User: How can a small helical binder grip a site that mixes exposed, greasy strands with charged arginines? The target is a DUF2844 domain-containing protein from Burkholderia pyrrocinia.

Target sequence: MRISYLCRAAIIAVLAHASASHAHLGGNVSSVNTDQSVLRATRMTESAQRYTIHQMTLPRGTLVREYVSPAGVVFGVSWHGPVMPNLKQILGSYSTEAGNGAKAFREKYPGLGPVLVANSNLSMVTAGHMGGYVGHAFLRQSMPAGVTGRDIK

Starting binder: MKKLTAAERKALLKTDEKILKYALKMLKEYAKKSKEEDSARLMFLKATAQWVKDQTKELAKDGDATSPEFKQVEKLIKQLEEFIKEFEKKQ

Co-folded model of the target and the binder:
């Protein structure tokens, strides 16, 4: 009559893993099973010596690349294409910091030209205009040894 | 496309001058003593040079390409492009 506690203790450990969502800057790629049918993106994976690239082609042709360290961290993202990608989504928790940096930049340098955010960890550049958007963002403190922002293209 | 007024063209060129001077100062500070640090800055410098160069081509079609403001922007673009080339050779 006093044996039921062993059956209930085994259930807890199975469901502790993070949800599967689209990879974003600073996220863990092991939880990324991007629903390509919902986003309508095609995805290709490319292995380099010091990181893995997950390239997604969005429905209107914009390419988004996500750079994943051996530790499984998305340390960099890049985009280029005819439509600006959803930066709030691909920057994840860094989107507020990036937006504040871009606002501060525009207050000093008004206009439609390139933007630089150069914080201690987060770096971001946005450039281009309708039909030709390009940019990247990366986390200096999450980059693998020997990798620089030059690799994020 | 609506033609820009002379005042609007002058304001754009003054903004271009301001950002080009910022870019040159940034690159000079990194070219002498900097480590390989900041490829985000290099991407920004290259994008800025190209964007202003494209804009000044359009302004030349709409207005007088001989104004002092236009010539100053052309000078700064050439300086920035030369510095970028030298910086890339050291990489």
């Amino acid at each position: 009559m006093r044996i039921s506690y062993l059956c209930r203790a085994a259930i807890i450990a199975v469901l502790a893993h993070a949800s599967a969502s689209h990879a974003h800057l600073g996220g863990n790629v092991s939880s990324v099973n991007t629903d390509q049918s919902v986003l309508r993106a095609t995805r290709m994976t490319e292995s380099a010596q010091r990181y893995t690239i997950h390239q997604m082609t969005l429905p209107r042709g914009t390419l988004v690349r996500e750079y994943v360290s051996p530790a499984g961290v998305v340390f960099g993202v890049s985009w280029h294409g005819p439509v600006m990608p959803n930066l709030k989504q691909i920057l994840g928790s860094y989107s507020t910091e990036a937006g504040n940096g871009a606002k501060a930049f525009r207050e000093k340098y008004p206009g439609l030209g390139p933007v630089l955010v150069a914080n201690s960890n987060l770096s971001m550049v946005t450039a281009g205009h309708m039909g030709g958007y390009v940019g990247h963002a990366f986390l200096r403190q999450s980059m693998p040894a020997g990798v620089t922002g030059r690799d994020i293209k | 496309m609506k033609k820009l007024t002379a005042a609007e063209r002058k304001a754009l060129l003054k903004t271009d001058e301001k950002i080009l001077k910022y870019a040159l100062k940034m690159l000079k500070e990194y070219a002498k003593k900097s480590k390989e640090e900041d490829s985000a800055r290099l991407m920004f410098l290259k994008a800025t040079a190209q964007w202003v160069k494209d804009q000044t081509k359009e302004l030349a079609k709409d207005g007088d390409a001989t104004s002092p403001e236009f010539k100053q922007v052309e000078k700064l673009i050439k300086q920035l492009e030369e510095f970028i080339k030298e910086f890339e050779k050291k990489q």

Reply: It must cover the nonpolar surface while satisfying nearby polar groups. Initially, the binder's second helix lays Met43, Phe44 and Trp51 across the target, while its first helix meets target Tyr109. Every structure and binding effect here is computed, not measured.

User: Is it correct that a variant with p.Glu36Val and p.Phe44Met outperforms the starting binder?

Reply: No, it is predicted to do far worse, with no reliable placement. Binder Glu36 only grazed the target, but Phe44 covered target Phe105, Pro114, Val115, Leu116 and Val125. Flexible methionine may replace that broad ring poorly.

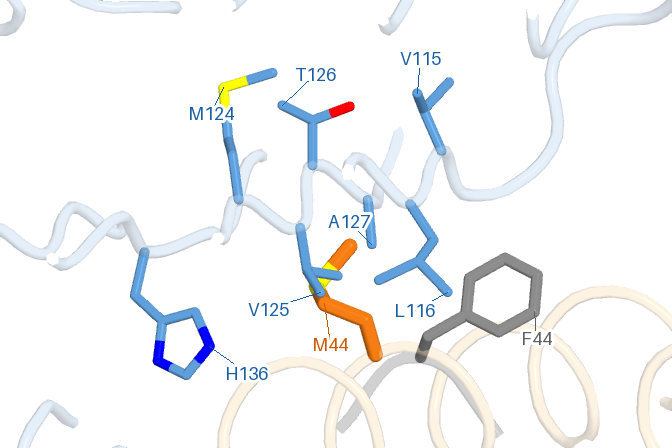
p.Phe44Met overlaid on the parent's pose near target Leu116 and Val125, with old side chains gray, new ones orange and target residues blue. The close-ups each come from a single predicted structure, whose polar contacts are dashed; some don't hold up in repeat predictions, and the text doesn't count them.

User: Do p.Lys18Ala, p.Glu36Tyr, p.Met43Asn and p.Gln91Tyr tighten or loosen the modelled complex?

Reply: They loosen it, and the pose becomes uncertain. Binder Lys18 hydrogen-bonded to target Lys108's backbone and Gln91 to Arg150, while Met43 lay against target Val125 and His136. Polar asparagine may suit that patch badly.

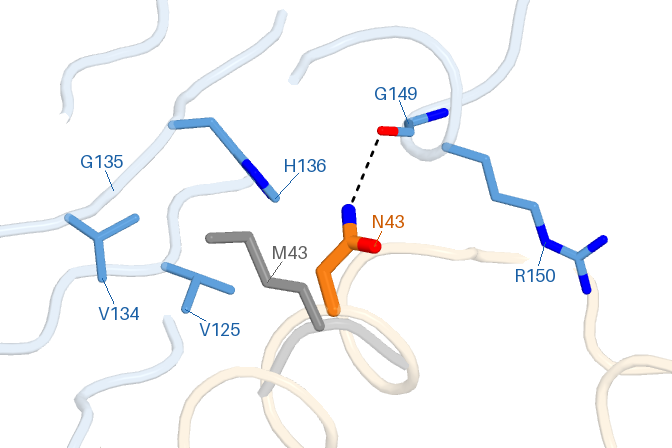
p.Met43Asn near target Val125 and His136.

User: Do p.Ala47Leu and p.Trp51Tyr improve affinity?

Reply: Yes, predicted affinity improves, and this becomes the parent sequence. Binder Leu47 keeps alanine's contact with target Pro114 and adds Val134, plausibly filling spare room. Tyr51 covers the target's Leu112–Pro114 loop as tryptophan did.

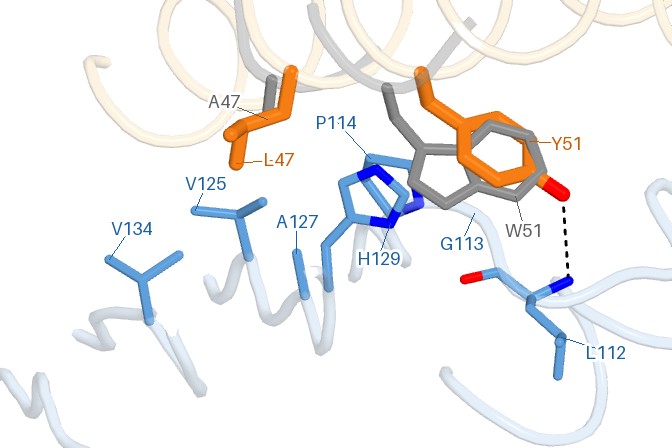
p.Ala47Leu and p.Trp51Tyr near target Pro114 and Val134.

User: Does the variant with p.Thr15Lys, p.Ser39Asp, p.Met43Ile and p.Gln91Met outperform that parent?

Reply: No, it underperforms in the prediction. Binder Asp39 keeps serine's backbone hydrogen bonds and adds a bond to target Thr148 and a salt bridge to Arg150. Ile43 loses target Gly135, while binder positions 15 and 91 change little. These contacts don't readily explain the decline.

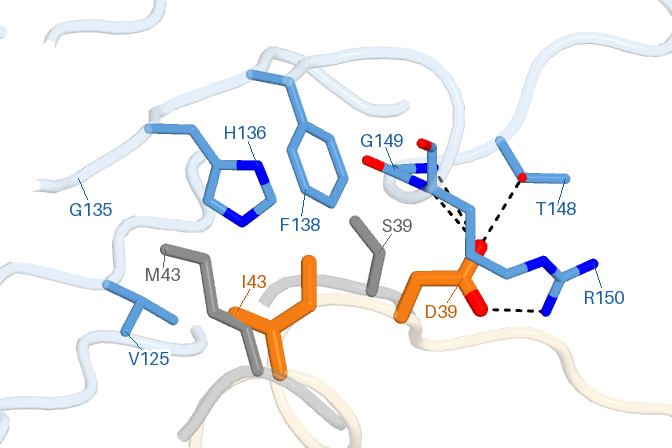
p.Ser39Asp and p.Met43Ile near target Val125 and Arg150.

User: What do p.Lys18Trp, p.Glu37Tyr, p.Ala40His and p.Phe44Leu do to the modelled complex?

Reply: They loosen it greatly, and the binder sits differently. Its position 18 moves from target Tyr109 to Met130, and position 40 from Phe138 to Tyr109. Binder Tyr37 forfeits glutamate's salt bridge to Arg150, and Leu44 misses Val115 and Val125. The shift suggests the original fit no longer holds.

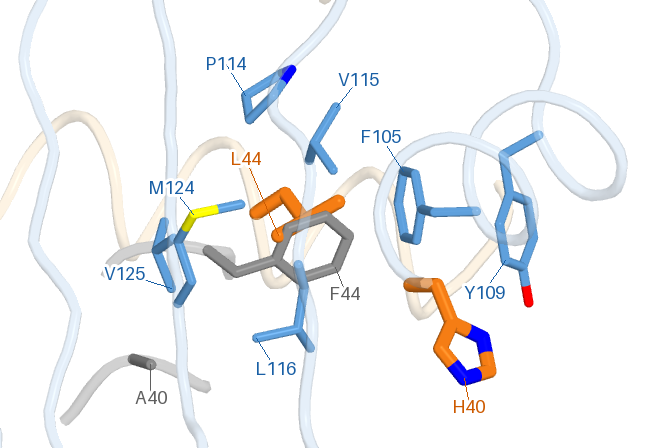
p.Phe44Leu and p.Ala40His near target Phe105, Tyr109 and Leu116.

User: Does affinity rise with p.Lys18Trp, p.Ala40Asn and p.Thr48Tyr?

Reply: No, predicted affinity drops sharply, leaving no trustworthy pose. Binder Lys18 bonded to the target backbone, Ala40 touched target Phe138, and Thr48 skimmed Pro114. A polar amide beside Phe138, or crowding from the new rings, could be responsible.

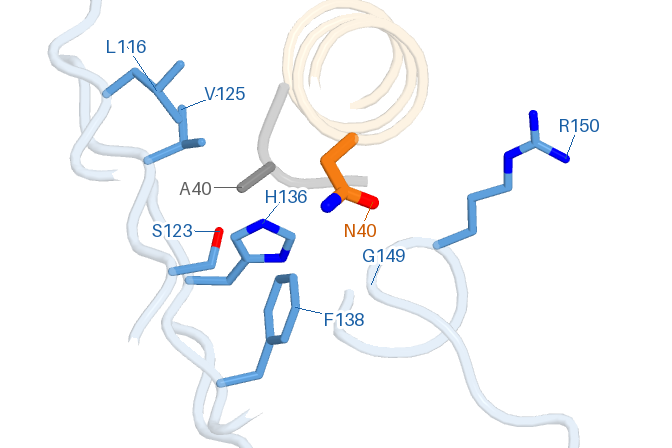
p.Ala40Asn near target Val125 and Phe138.

User: Is the variant with p.Lys18Met, p.Tyr22Asn, p.Glu37Lys and p.Phe44Met better than the parent sequence?

Reply: No, it is predicted to be far worse, and its placement is unresolved. Binder Lys18 and Tyr22 both met target Tyr109. Lys37 puts positive charge where glutamate paired with target Arg150, and Phe44's ring is again removed. Any of these might hurt.

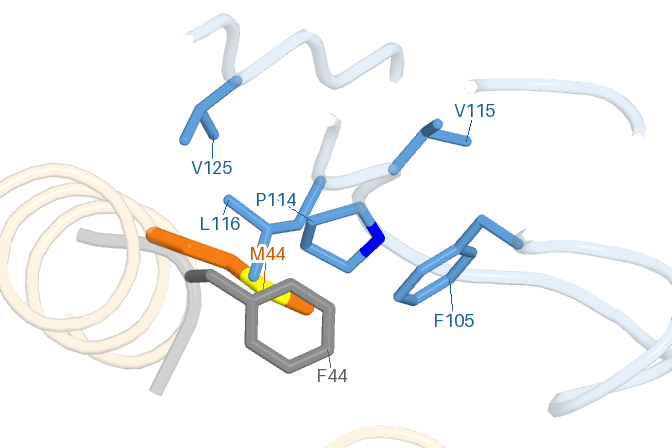
p.Phe44Met near target Phe105 and Leu116.

User: In the model, do p.Lys18Leu, p.Asp38Gly and p.Tyr51Asn tighten or loosen the complex?

Reply: They loosen it severely, with no dependable pose. The binder gives up Lys18's hydrogen-bonding amine, Asp38's charge opposite target Arg140, and Tyr51's ring over Pro114. Glycine may also destabilize the helix.

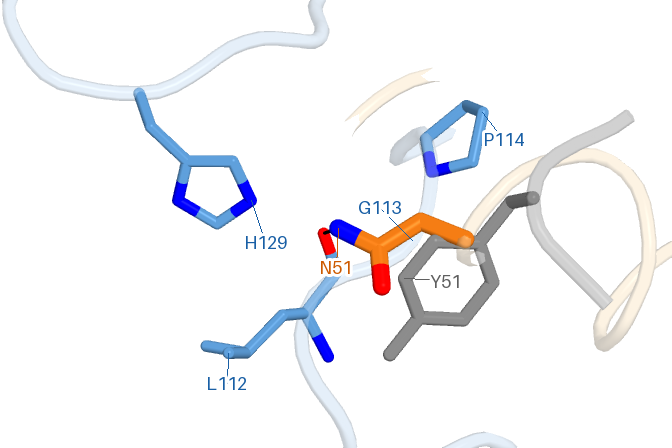
p.Tyr51Asn near target Leu112, Gly113 and Pro114.

User: Do p.Tyr22Met, p.Glu37Gly, p.Ala40Ile and p.Met43Ile improve affinity?

Reply: Yes, predicted affinity rises, making this the parent sequence. Where alanine touched only target Phe138, binder Ile40 also reaches Leu116, Ser123, Met124 and Val125. Met22 retains target Tyr109, and Ile43 retains Val125 and His136. The broader nonpolar coverage may outweigh losing Glu37's salt bridge and binder Ile19's contact with Phe105. Binder Arg41 also no longer sits near like-charged target Arg140.

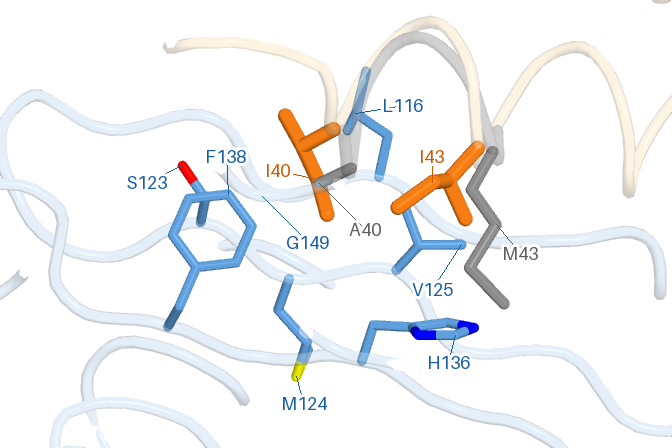
p.Ala40Ile and p.Met43Ile near target Leu116, Val125 and Phe138.

User: Would a variant with p.Ile40Leu, p.Leu47Ile and p.Thr48Met outperform this parent?

Reply: No, it is predicted to fall far behind, without a credible pose. Binder Ile40 fitted the strands, Leu47 met target Pro114 and Val134, and Thr48 lay at the margin. The isomer swaps preserve greasiness but move the branch points, so shape may matter, though Met48 could also interfere.

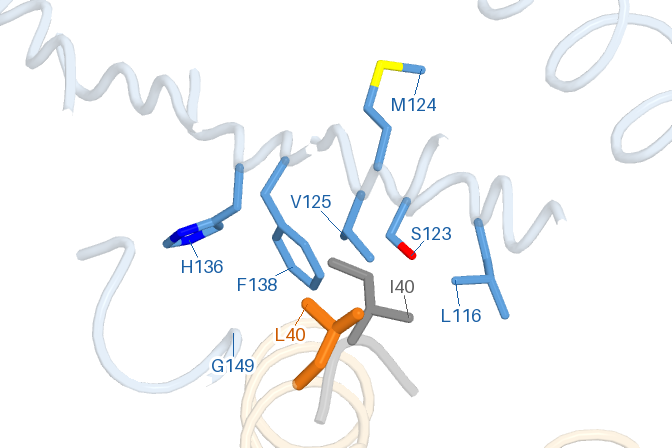
p.Ile40Leu overlaid on the parent's pose near target Leu116 and Phe138.

User: How does the modelled complex respond to p.Ser39Arg and p.Ile40Phe?

Reply: It loosens greatly, and the binder cannot be placed with confidence. Binder Ser39 hydrogen-bonded to target Arg150's backbone, so arginine there risks repulsion. Phenylalanine may be too bulky for Ile40's niche.

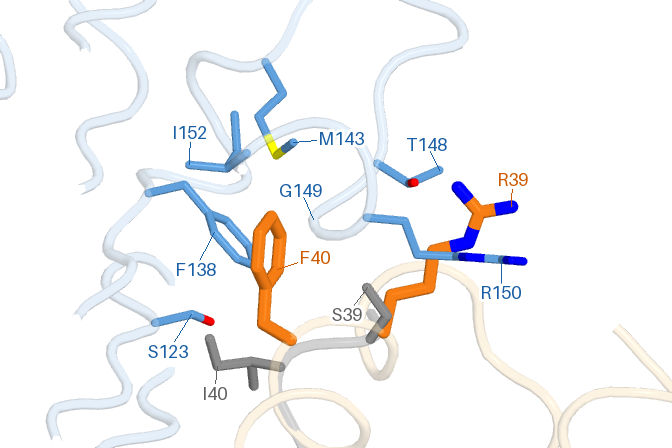
p.Ser39Arg and p.Ile40Phe overlaid on the parent's pose near target Phe138 and Arg150.

User: Does affinity improve with p.Ser39Asp, p.Leu47His and p.Gln91Met?

Reply: Yes, predicted affinity improves greatly, and this becomes the parent sequence. Binder His47 keeps leucine's contacts, adds target Ala127 and hydrogen-bonds to His136. Asp39 trades serine's bond to Arg150 for one to Gly149's backbone and a salt bridge with Arg140. Met91 loses glutamine's bond to Arg150. Asp39 and Met91 appeared earlier in a weaker variant, so His47 or the changed surroundings may make the difference.

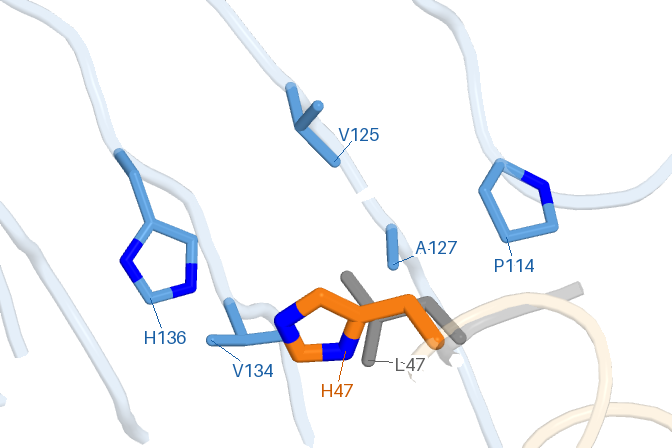
p.Leu47His near target Ala127, Val134 and His136.

User: Does the variant with p.Phe44Tyr, p.His47Leu and p.Tyr51His beat that parent?

Reply: No, it is predicted to underperform. Binder Leu47 loses target Ala127 and the His136 hydrogen bond, Tyr44 loses Val115, and His51 keeps tyrosine's contacts. This fits a useful role for His47 without isolating it.

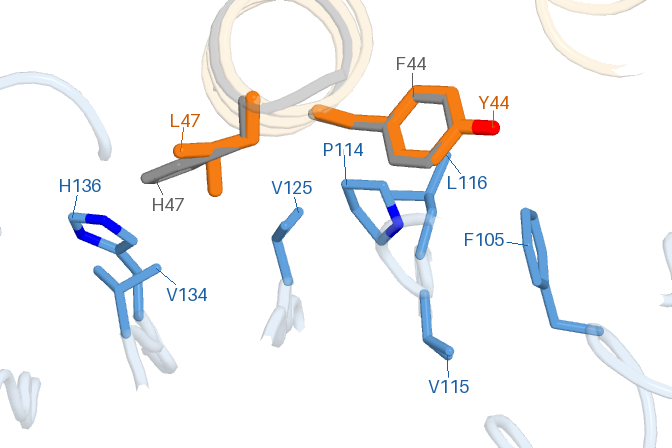
p.Phe44Tyr and p.His47Leu near target Val115 and His136.

User: Do p.Glu36Gln, p.Ile40Leu and p.Glu88Tyr tighten or loosen the computed complex?

Reply: They loosen it substantially. Binder Leu40 keeps isoleucine's contacts and adds target Ala118, but Gln36 withdraws from Arg140 and Tyr88 loses glutamate's salt bridge to Arg150. Removing acids beside these arginines is a plausible cause, although leucine's shape may contribute.

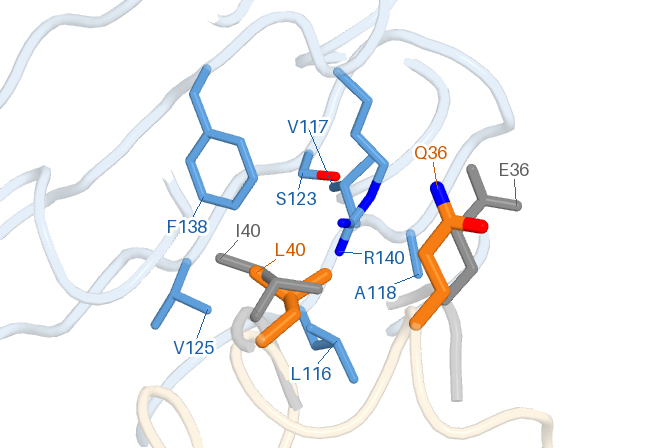
p.Ile40Leu and p.Glu36Gln near target Ala118, Phe138 and Arg140.

User: Do p.Ile19Asn and p.Phe70Leu raise affinity?

Reply: No, predicted affinity drops. Binder position 19 goes from brushing target Leu112 to brushing Pro110, and neither residue at 70 holds a lasting target contact. Binder Thr48 loses Pro114. Direct contacts explain little here; the binder's own packing may suffer.

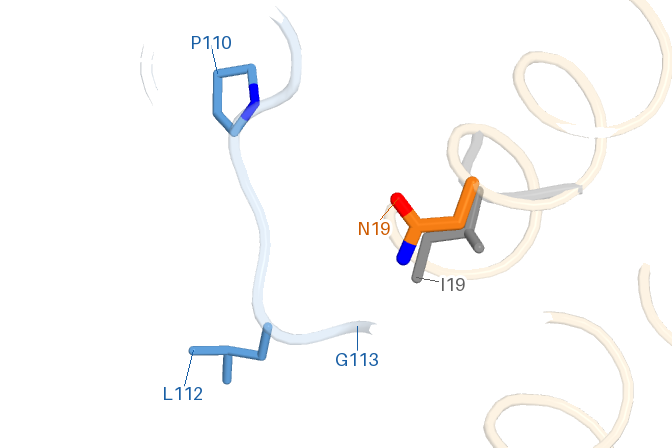
p.Ile19Asn near target Pro110 and Leu112.

User: Which design comes out best, and what does this target want?

Reply: The best carries p.Tyr22Met, p.Glu37Gly, p.Ser39Asp, p.Ala40Ile, p.Met43Ile, p.Ala47His, p.Trp51Tyr and p.Gln91Met. It is predicted to bind far better than the starting design, with a confidently modelled interface.

Final binder: MKKLTAAERKALLKTDEKILKMALKMLKEYAKKSKEGDDIRLIFLKHTAQYVKDQTKELAKDGDATSPEFKQVEKLIKQLEEFIKEFEKKM

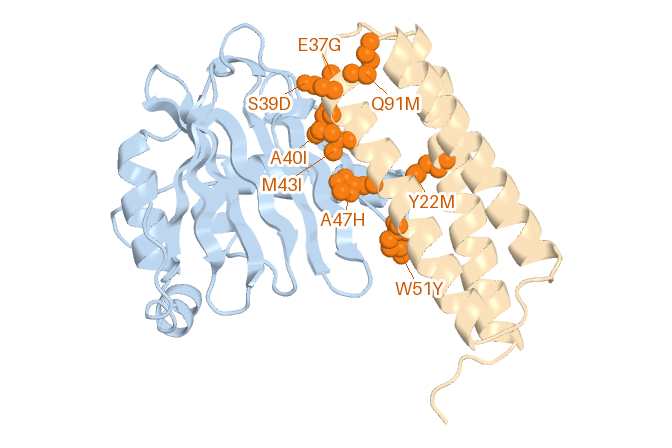
The whole final complex, with the target pale blue, the binder pale orange and side chains that differ from the start as orange spheres.

The predictions favor a nonpolar center on the binder's second helix: Ile40 and Ile43 over the strands around target Val125, and Phe44 against Phe105 and Leu116. Alongside, they favor binder His47 bonding to target His136, an aromatic residue at 51 over Pro114, and methionines at 22 and 26 against Tyr109. Acids at binder positions 36, 39 and 88 complement target Arg140 and Arg150.

They disfavor replacing Phe44, putting leucine, phenylalanine or polar residues at 40, and bringing positive charge toward those arginines. Because the substitutions came in groups, each preference remains an inference.